# A nanobody against a bacterial thioesterase-like protein

The starting design is a nanobody (VHH) that cannot be placed reliably on its target, a bacterial fluoroacetyl-CoA-specific thioesterase-like domain-containing protein. All structures and changes in binding described here are computed, not measured.

Target sequence: MLKEGMSLTLEKIVNENETAAKIASGALNVFATPILIAFMENASFELVQKELPAGETTVGISVDIKHLKANLVGDKIKCVSVLEKIDGKKLDFSVKVYHGDTLVGEGKHGRFIVNEEKFLSKLKG

Starting nanobody: QLQLVESGGGLVQAGGSMRLSCAASRNIGNYSMGWHRQAPGKQRELVAKIRLYFMQYADSVKGRFTISRDNTKNTVYLQMNSLKVEDTAVYYCAANLSTDRSPYWGQGTQVTVSS

Folding the sequences together gives this model.
Amino acid sequence: MLKEGMSLTLEKIVNENETAAKIASGALNVFATPILIAFMENASFELVQKELPAGETTVGISVDIKHLKANLVGDKIKCVSVLEKIDGKKLDFSVKVYHGDTLVGEGKHGRFIVNEEKFLSKLKG
Amino acid sequence: QLQLVESGGGLVQAGGSMRLSCAASRNIGNYSMGWHRQAPGKQRELVAKIRLYFMQYADSVKGRFTISRDNTKNTVYLQMNSLKVEDTAVYYCAANLSTDRSPYWGQGTQVTVSS
Repeated sequence: MLKEGMSLTLEKIVNENETAAKIASGALNVFATPILIAFMENASFELVQKELPAGETTVGISVDIKHLKANLVGDKIKCVSVLEKIDGKKLDFSVKVYHGDTLVGEGKHGRFIVNEEKFLSKLKG
Repeated sequence: QLQLVESGGGLVQAGGSMRLSCAASRNIGNYSMGWHRQAPGKQRELVAKIRLYFMQYADSVKGRFTISRDNTKNTVYLQMNSLKVEDTAVYYCAANLSTDRSPYWGQGTQVTVSS
């Protein structure tokens, strides 16, 4: 059952395919901001997915974050996602990413609960 | 129809290492892949899972086990180091394409850690 205050901490190592240069989001061989966002989204998705009934999932609807520090390939980083608010099907998360004790990024992320089959069928028309 | 076949299990002494493999019958790039285990008299539990470059581990195996995948070989691996007697279980490979909780399962492979 979903409950406000639930949290998940995930860790990863920055992969060579996740740099700004590799994904064309910048020129430098540093951890790309879009992948930082993907990491934050993944943590938030995983935090709540295990509590949802079969056939339900979440889709991302908003991201408002700051990328405060750069990371190199090989750096070990961790993301803490906290489910801050449940408003019907709308879920609000706080997300923070660390390298050691150093805050690398932080912000807010919104997700919406959907039935997978119904959601996809409406898109197909 | 996705088929999963585990291999690499067997008998190993405590402190040892073992690598499990899970071969898939088709491309697994879109799947969330994972390893679960079931010890005698216990419920099946998640050990590790991977989607793209995002991994999760059970607390009991963090720092000792590593999940990885090779999409060109349609194979998922579980590298198990510093094995303990409590790691003894049947290990199952699982694949989820969707979130409906109807994963594809392999047949399982026995891992026995002796002291």

Numbering runs sequentially along each chain, not by an antibody scheme. Residues belong to the nanobody unless assigned to the target. Each mutant is compared with the parent, the best design so far.

## The CDR2 and CDR3 loops

What do L52F in CDR2 and T99V and R101K in CDR3 do for a design with no dependable contacts? Predicted affinity is lower, so the starting design remains the parent. The mutant has no settled position either, leaving no contacts to explain the result.

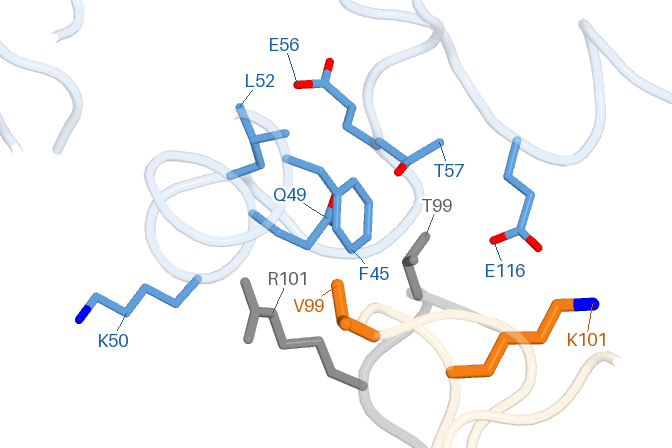
T99V and R101K near target Phe45, Gln49 and Glu116, with old side chains gray, new ones orange and target residues blue. Dashes in these pictures mark polar contacts in a single prediction; only those that persist from model to model count as bonds in the text.

What if the same unplaced CDR3 takes S98P, D100S and R101K? This mutant is expected to be a stronger binder and becomes the parent. It now has a defined position: Pro98 rests on target Phe45, while Lys101 hydrogen-bonds to the backbone of target Lys50 and Leu52 and lies against target Ala54. Ser100 makes no lasting contact. Proline may stiffen the loop usefully, but the three contributions cannot be separated.

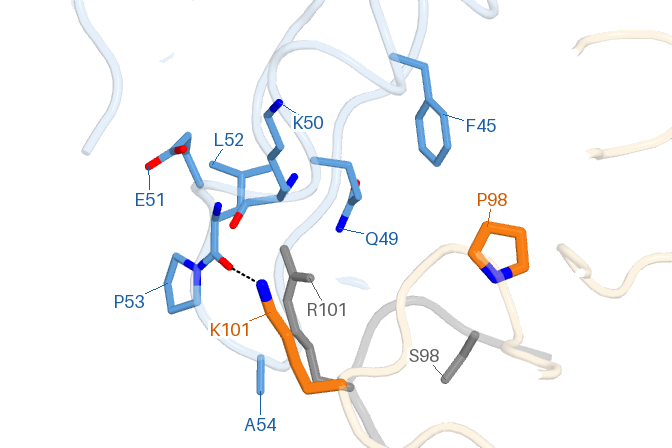
R101K and S98P beside target Phe45, Lys50, Leu52 and Ala54.

Phe54 sits among target Lys12, Ala38, Phe39 and Asn42, so what does adding a hydroxyl through F54Y do? It is predicted to boost binding and is kept. Tyr54 retains these neighbors except target Ala38, and Tyr53 leaves target Glu18. The hydroxyl probably suits a partly polar site, although no new hydrogen bond appears.

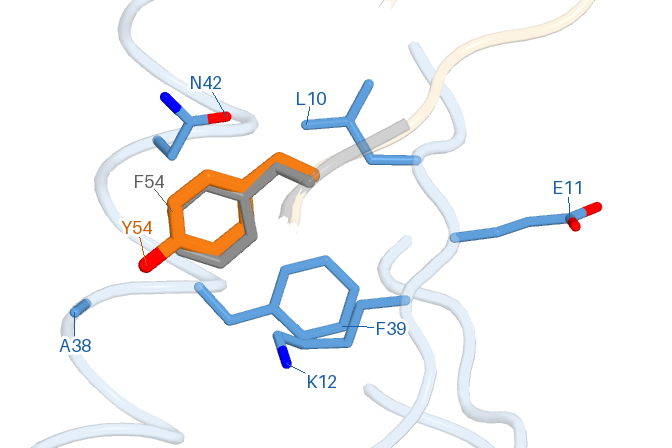
F54Y among target Lys12, Ala38, Phe39 and Asn42.

How do Y53G, N96E, T99V and P103T fare together? In the parent, Tyr53 leans on target Asn15, Thr99 hydrogen-bonds to target Glu116, and the other two have no regular partner. The mutant is superior by the score, and all four mutations carry forward.

Val99 forms a backbone-to-backbone hydrogen bond with target Gly55 and nestles against target Gly55, Thr57 and Glu116. Gly53 only grazes target Glu11 and Lys12, while Glu96 and Thr103 stay unengaged. Pro98 trades target Phe45 for a backbone hydrogen bond to target Gln49, Lys49 loses its salt bridge to target Glu46, and Lys101 releases target Lys50. CDR3 may be better seated, but no single mutation can take the credit.

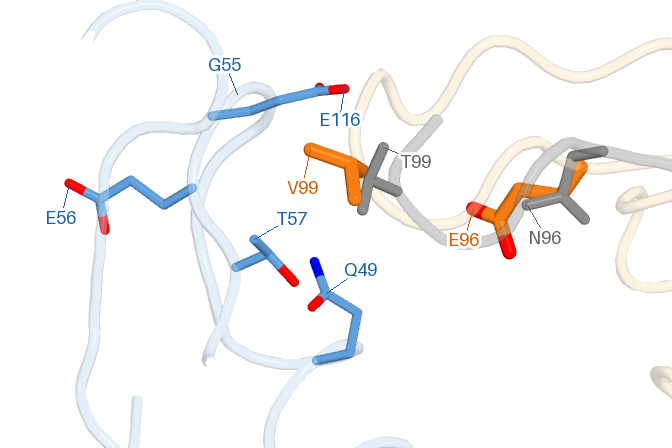
T99V and N96E with target Gln49, Gly55, Thr57 and Glu116.

What follows from K49N, Y54F, P98A and K101R? Lys49 brushes target Glu46, and Tyr54 contacts target Leu10, Lys12, Phe39 and Asn42. Pro98 bonds to target Gln49, and Lys101 to the backbone of target Gln49 and Leu52. Predicted affinity is far lower, and the parent stays. The mutant has no reliable placement, perhaps because it removes several residues acquired in earlier gains.

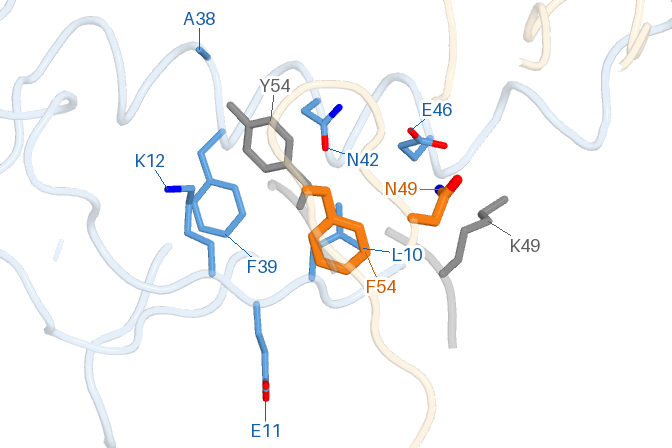
Y54F and K49N with target Lys12, Phe39, Asn42 and Glu46.

And Y54N, M55N, Q56T and V99S? Besides the Tyr54 ring, these replace Met55, which lies along target Glu11 and Lys12, Gln56 on target Leu8 and Leu10, and Val99 at target Gly55. The mutant is expected to be a much weaker binder and is dropped. It no longer docks convincingly; small polar side chains probably cannot cover the surface that the old ones bury.

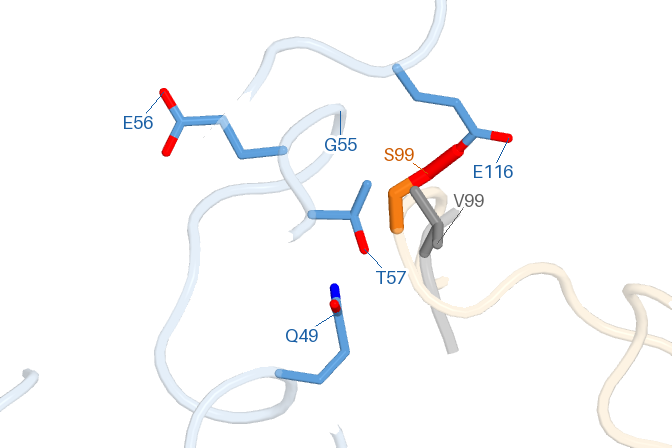
V99S near target Gly55, Thr57 and Glu116.

What about G53Q, Y54F and L97N, where Gly53 skims target Glu11 and Lys12, Tyr54 fills its site by target Phe39, and Leu97 has no steady partner? The mutant is far inferior by the score and is set aside. Yet Gln53 lies on target Lys12 and hydrogen-bonds to target Glu18, Phe54 keeps the ring's contacts, and Asn97 stays unengaged. The contacts do not explain the drop; the missing hydroxyl or an altered CDR3 shape could contribute.

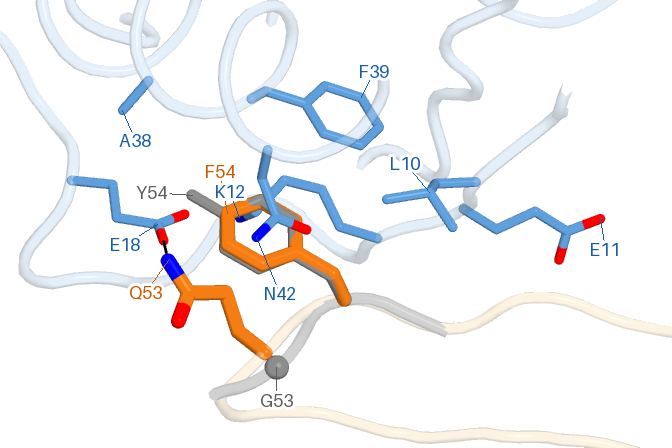
Y54F and G53Q beside target Lys12, Glu18, Phe39 and Asn42.

## The margins of the interface

Does Y31L in CDR1 matter, given that Tyr31 makes no consistent target contact? It is predicted to diminish binding, so tyrosine stays. Leu31 makes no such contact either, and any cause is probably indirect, such as poorer support for neighboring loops.

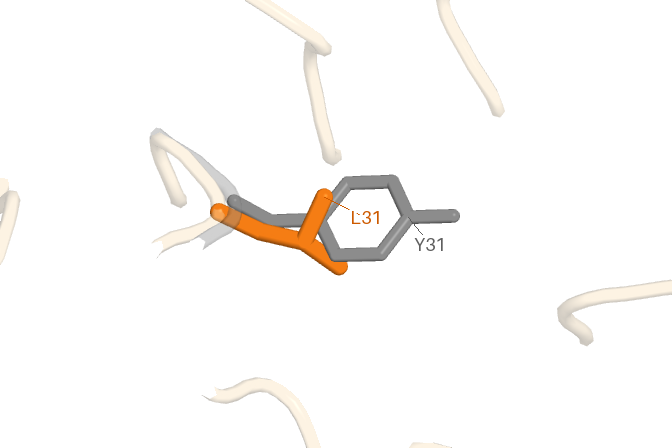
Y31L, with no target residue close enough to draw.

Leu52 and Ser102 also lack steady target partners, so what comes of L52F and S102E? Predicted affinity is higher, and both join the parent. Neither new residue engages the target, so contacts leave the gain unexplained. L52F also appears in the first, inferior mutant and is never tested alone.

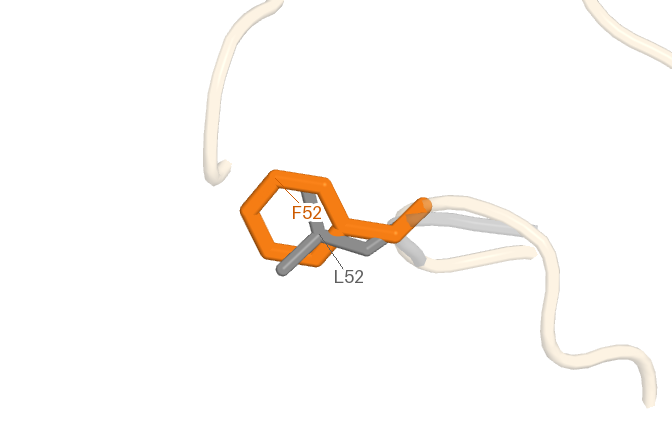
L52F, with no target residue within drawing range.

## CDR2 along the target strand

What happens with G53E and Q56Y, when Gly53 hardly reaches target Glu11 and Lys12 and Gln56 covers target Leu8 and Leu10? The pair is predicted to boost binding and is retained. Glu53 forms a salt bridge with target Lys12, though it approaches the like charge of target Glu18. Tyr56 lies over the same two leucines, where an aromatic ring plausibly suits the nonpolar surface better than an amide.

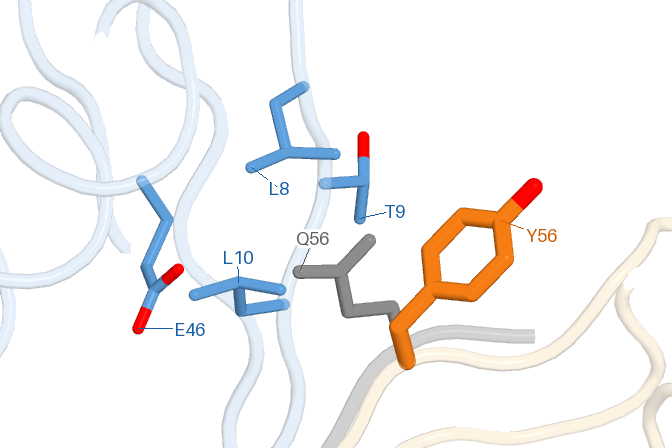
Q56Y with target Leu8, Thr9, Leu10 and Glu46.

How does this parent respond to E53D, Y54I, Y56D and P98G? Glu53 pairs with target Lys12, the tyrosines cover target Phe39 and the leucine patch, and Pro98 now touches both target Phe45 and Gln49. Predicted affinity is much lower, and nothing is kept. No dependable docking remains. Likely causes include losing two rings, putting a charge against leucines and loosening CDR3 with glycine.

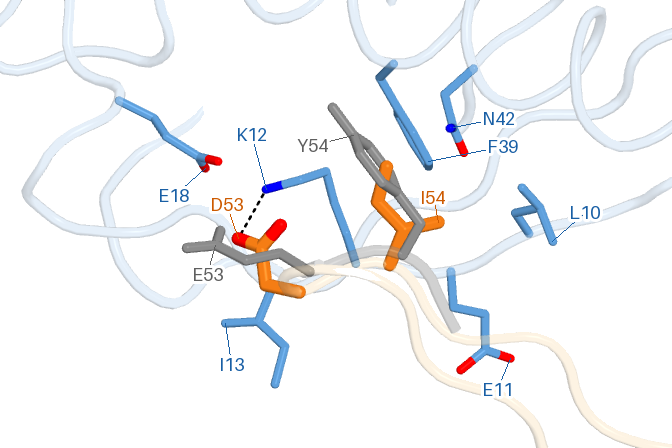
Y54I and E53D near target Lys12, Glu18, Phe39 and Asn42.

What if E53G and Y56V replace just the partner of target Lys12 and the ring over target Leu8 and Leu10? A far weaker binder is expected, so the parent stands. Gly53 loses the salt bridge, while Val56 still touches both leucines; Tyr54 picks up target Leu10, and Met55 adds packing on target Glu11. Either the lost charge or valine's smaller surface could be responsible.

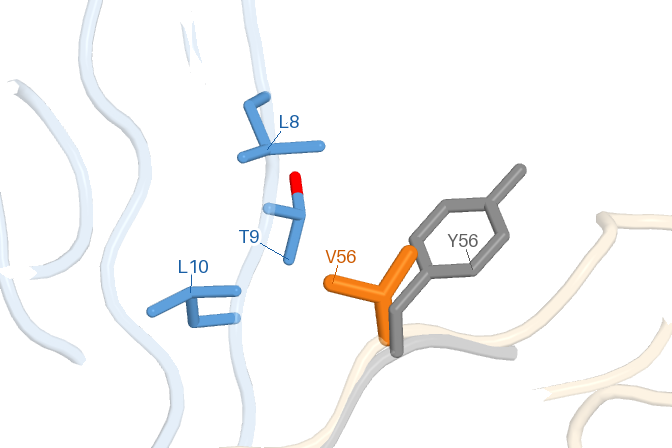
Y56V beside target Leu8, Thr9 and Leu10.

And if E53G, again replacing the partner of target Lys12, comes with I28T at a CDR1 position without steady contact? Predicted affinity is about the same, and the parent is retained. Thr28 stays unengaged, Met55 gains packing on target Glu11, and both the Glu53 salt bridge and one from Arg51 to target Glu46 disappear. Unless I28T compensates, these bridges add little, which points to position 56 as the main cause of the previous loss and of the gain with Q56Y.

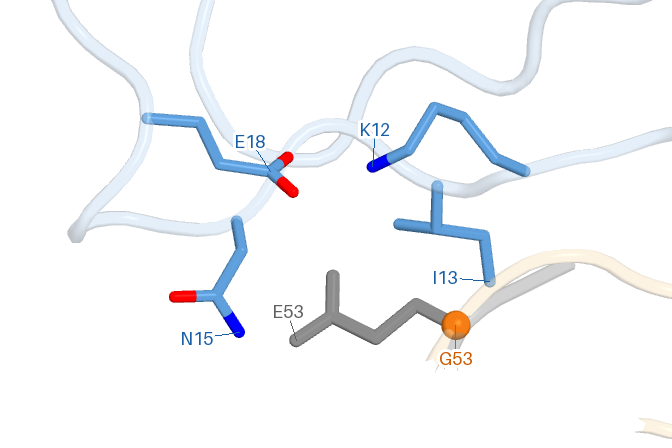
E53G near target Lys12, Asn15 and Glu18.

## Side chains and backbone across both loops

Ser100 only brushes target Ala54, so what does the bulkier S100L do? The mutant is inferior by the score, and serine stays. Leu100 makes no firmer contact, and Pro98 loses its bond to target Gln49 as Lys101 gains one to the backbone of target Lys50. Leucine may shift the loop without burying its own nonpolar surface.

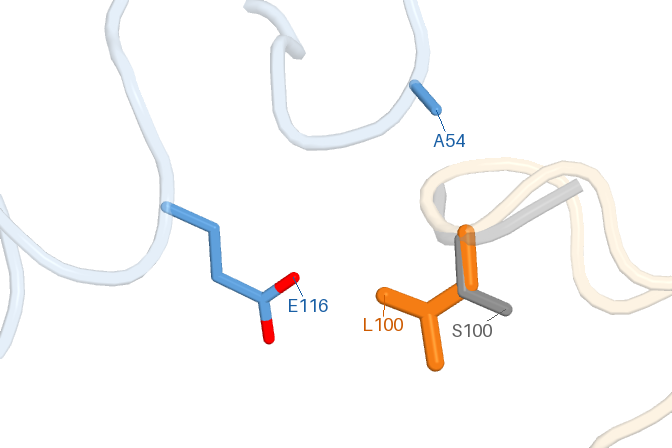
S100L with target Ala54 and Glu116.

What does M55R change, given that Met55 bonds backbone to backbone with target Glu11 and rests on target Lys12? Predicted binding is essentially unchanged, and methionine remains. Arg55 keeps the hydrogen bond but loses the packing, suggesting that the main chain matters most here.

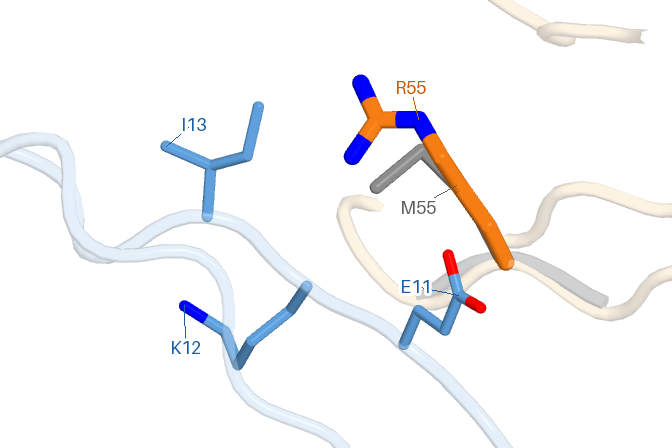
M55R beside target Glu11, Lys12 and Ile13.

How do Y54F, Y56Q and S100T compare? Tyr54 contacts target Lys12, Phe39 and Asn42, Tyr56 spans target Leu8 and Leu10, and Ser100 grazes target Ala54. Together they are predicted to diminish binding and are not kept. Phe54 adds target Leu10, Gln56 misses target Leu8, and Thr100 remains marginal. The result fits a preference for both tyrosines without isolating either.

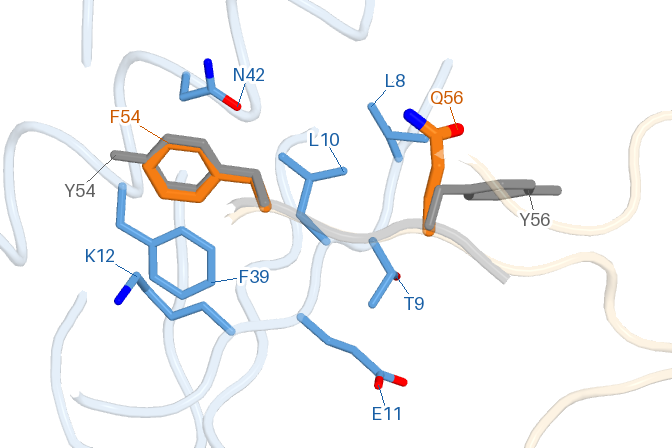
Y54F and Y56Q with target Leu8, Leu10, Lys12 and Phe39.

What results from R51K, E53R, M55V and Y57N? Arg51 and Glu53 form salt bridges with target Glu46 and Lys12, respectively, while Met55 and Tyr57 meet target Glu11. Predicted affinity is far lower, leaving the parent in place. The mutant cannot be positioned with confidence. Arg53 might repel target Lys12, and the smaller residues might cover the strand less well.

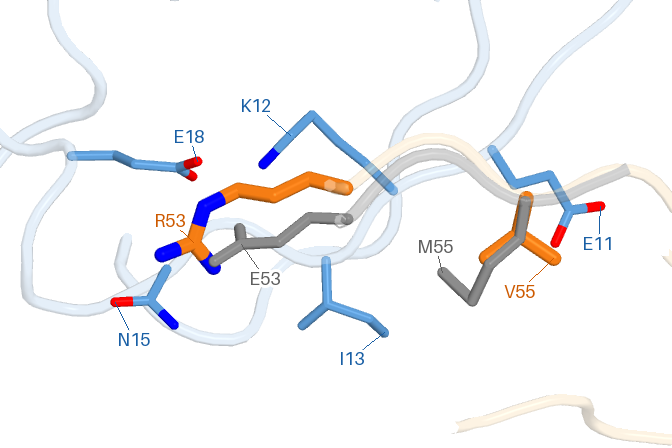
E53R and M55V, laid onto the parent's pose, near target Glu11, Lys12 and Glu18.

What about E53H, Y56M, Y57I and P98Y? Glu53 pairs with target Lys12, Tyr56 covers the target leucines, Tyr57 leans on target Glu11, and Pro98 meets target Phe45 and Gln49. The mutant is expected to be a much weaker binder and is discarded.

His53 turns to target Asn15, Met56 keeps both leucines, and Ile57 loses contact. Tyr98 keeps proline's partners and adds a hydrogen bond to target Glu46, while Lys101 regains target Lys50. These additions apparently fail to offset losing the CDR2 rings or proline's rigidity.

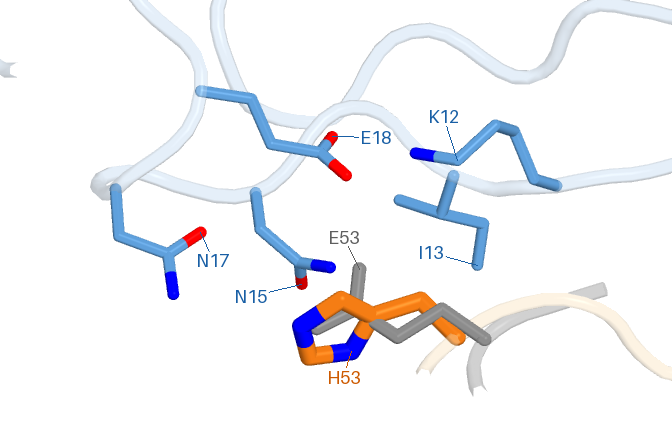
E53H near target Lys12, Asn15 and Glu18.

## The whole interface

The best design is the parent established by G53E and Q56Y. It is far superior to the start by the score and has a confidently predicted interface. Relative to the start, it carries L52F, Y53E, F54Y, Q56Y, N96E, S98P, T99V, D100S, R101K, S102E and P103T.

Final sequence: QLQLVESGGGLVQAGGSMRLSCAASRNIGNYSMGWHRQAPGKQRELVAKIRFEYMYYADSVKGRFTISRDNTKNTVYLQMNSLKVEDTAVYYCAAELPVSKETYWGQGTQVTVSS

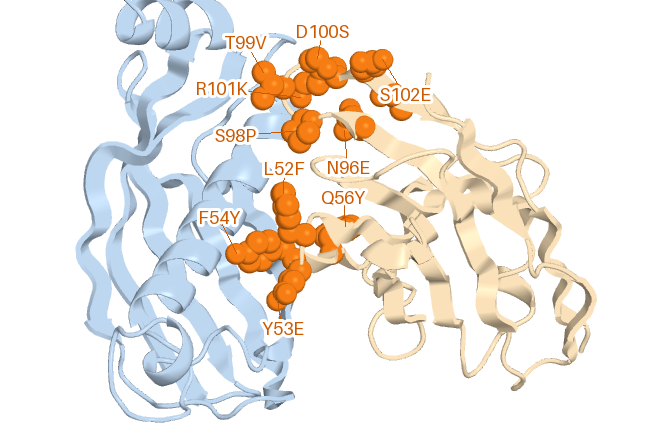
The final complex, with the target pale blue, the binder pale orange and side chains that differ from the start as orange spheres.

The predictions favor an aromatic CDR2 along the target strand. Tyr54 against target Lys12, Phe39 and Asn42 is the only gain isolated by a single mutation, and several comparisons support Tyr56 over target Leu8 and Leu10. Tyr57 rests on target Glu11, while position 55 bonds to that residue's backbone with either methionine or arginine. The salt bridges from Arg51 and Glu53 appear less important.

In CDR3, the predictions favor rigid Pro98 at target Phe45 and Gln49, compact nonpolar Val99 at target Gly55, Thr57 and Glu116, and Lys101 reaching the target backbone, although all three arrive alongside other mutations. They disfavor leucine at 31 or 100, and combinations that remove the CDR2 rings or replace Pro98.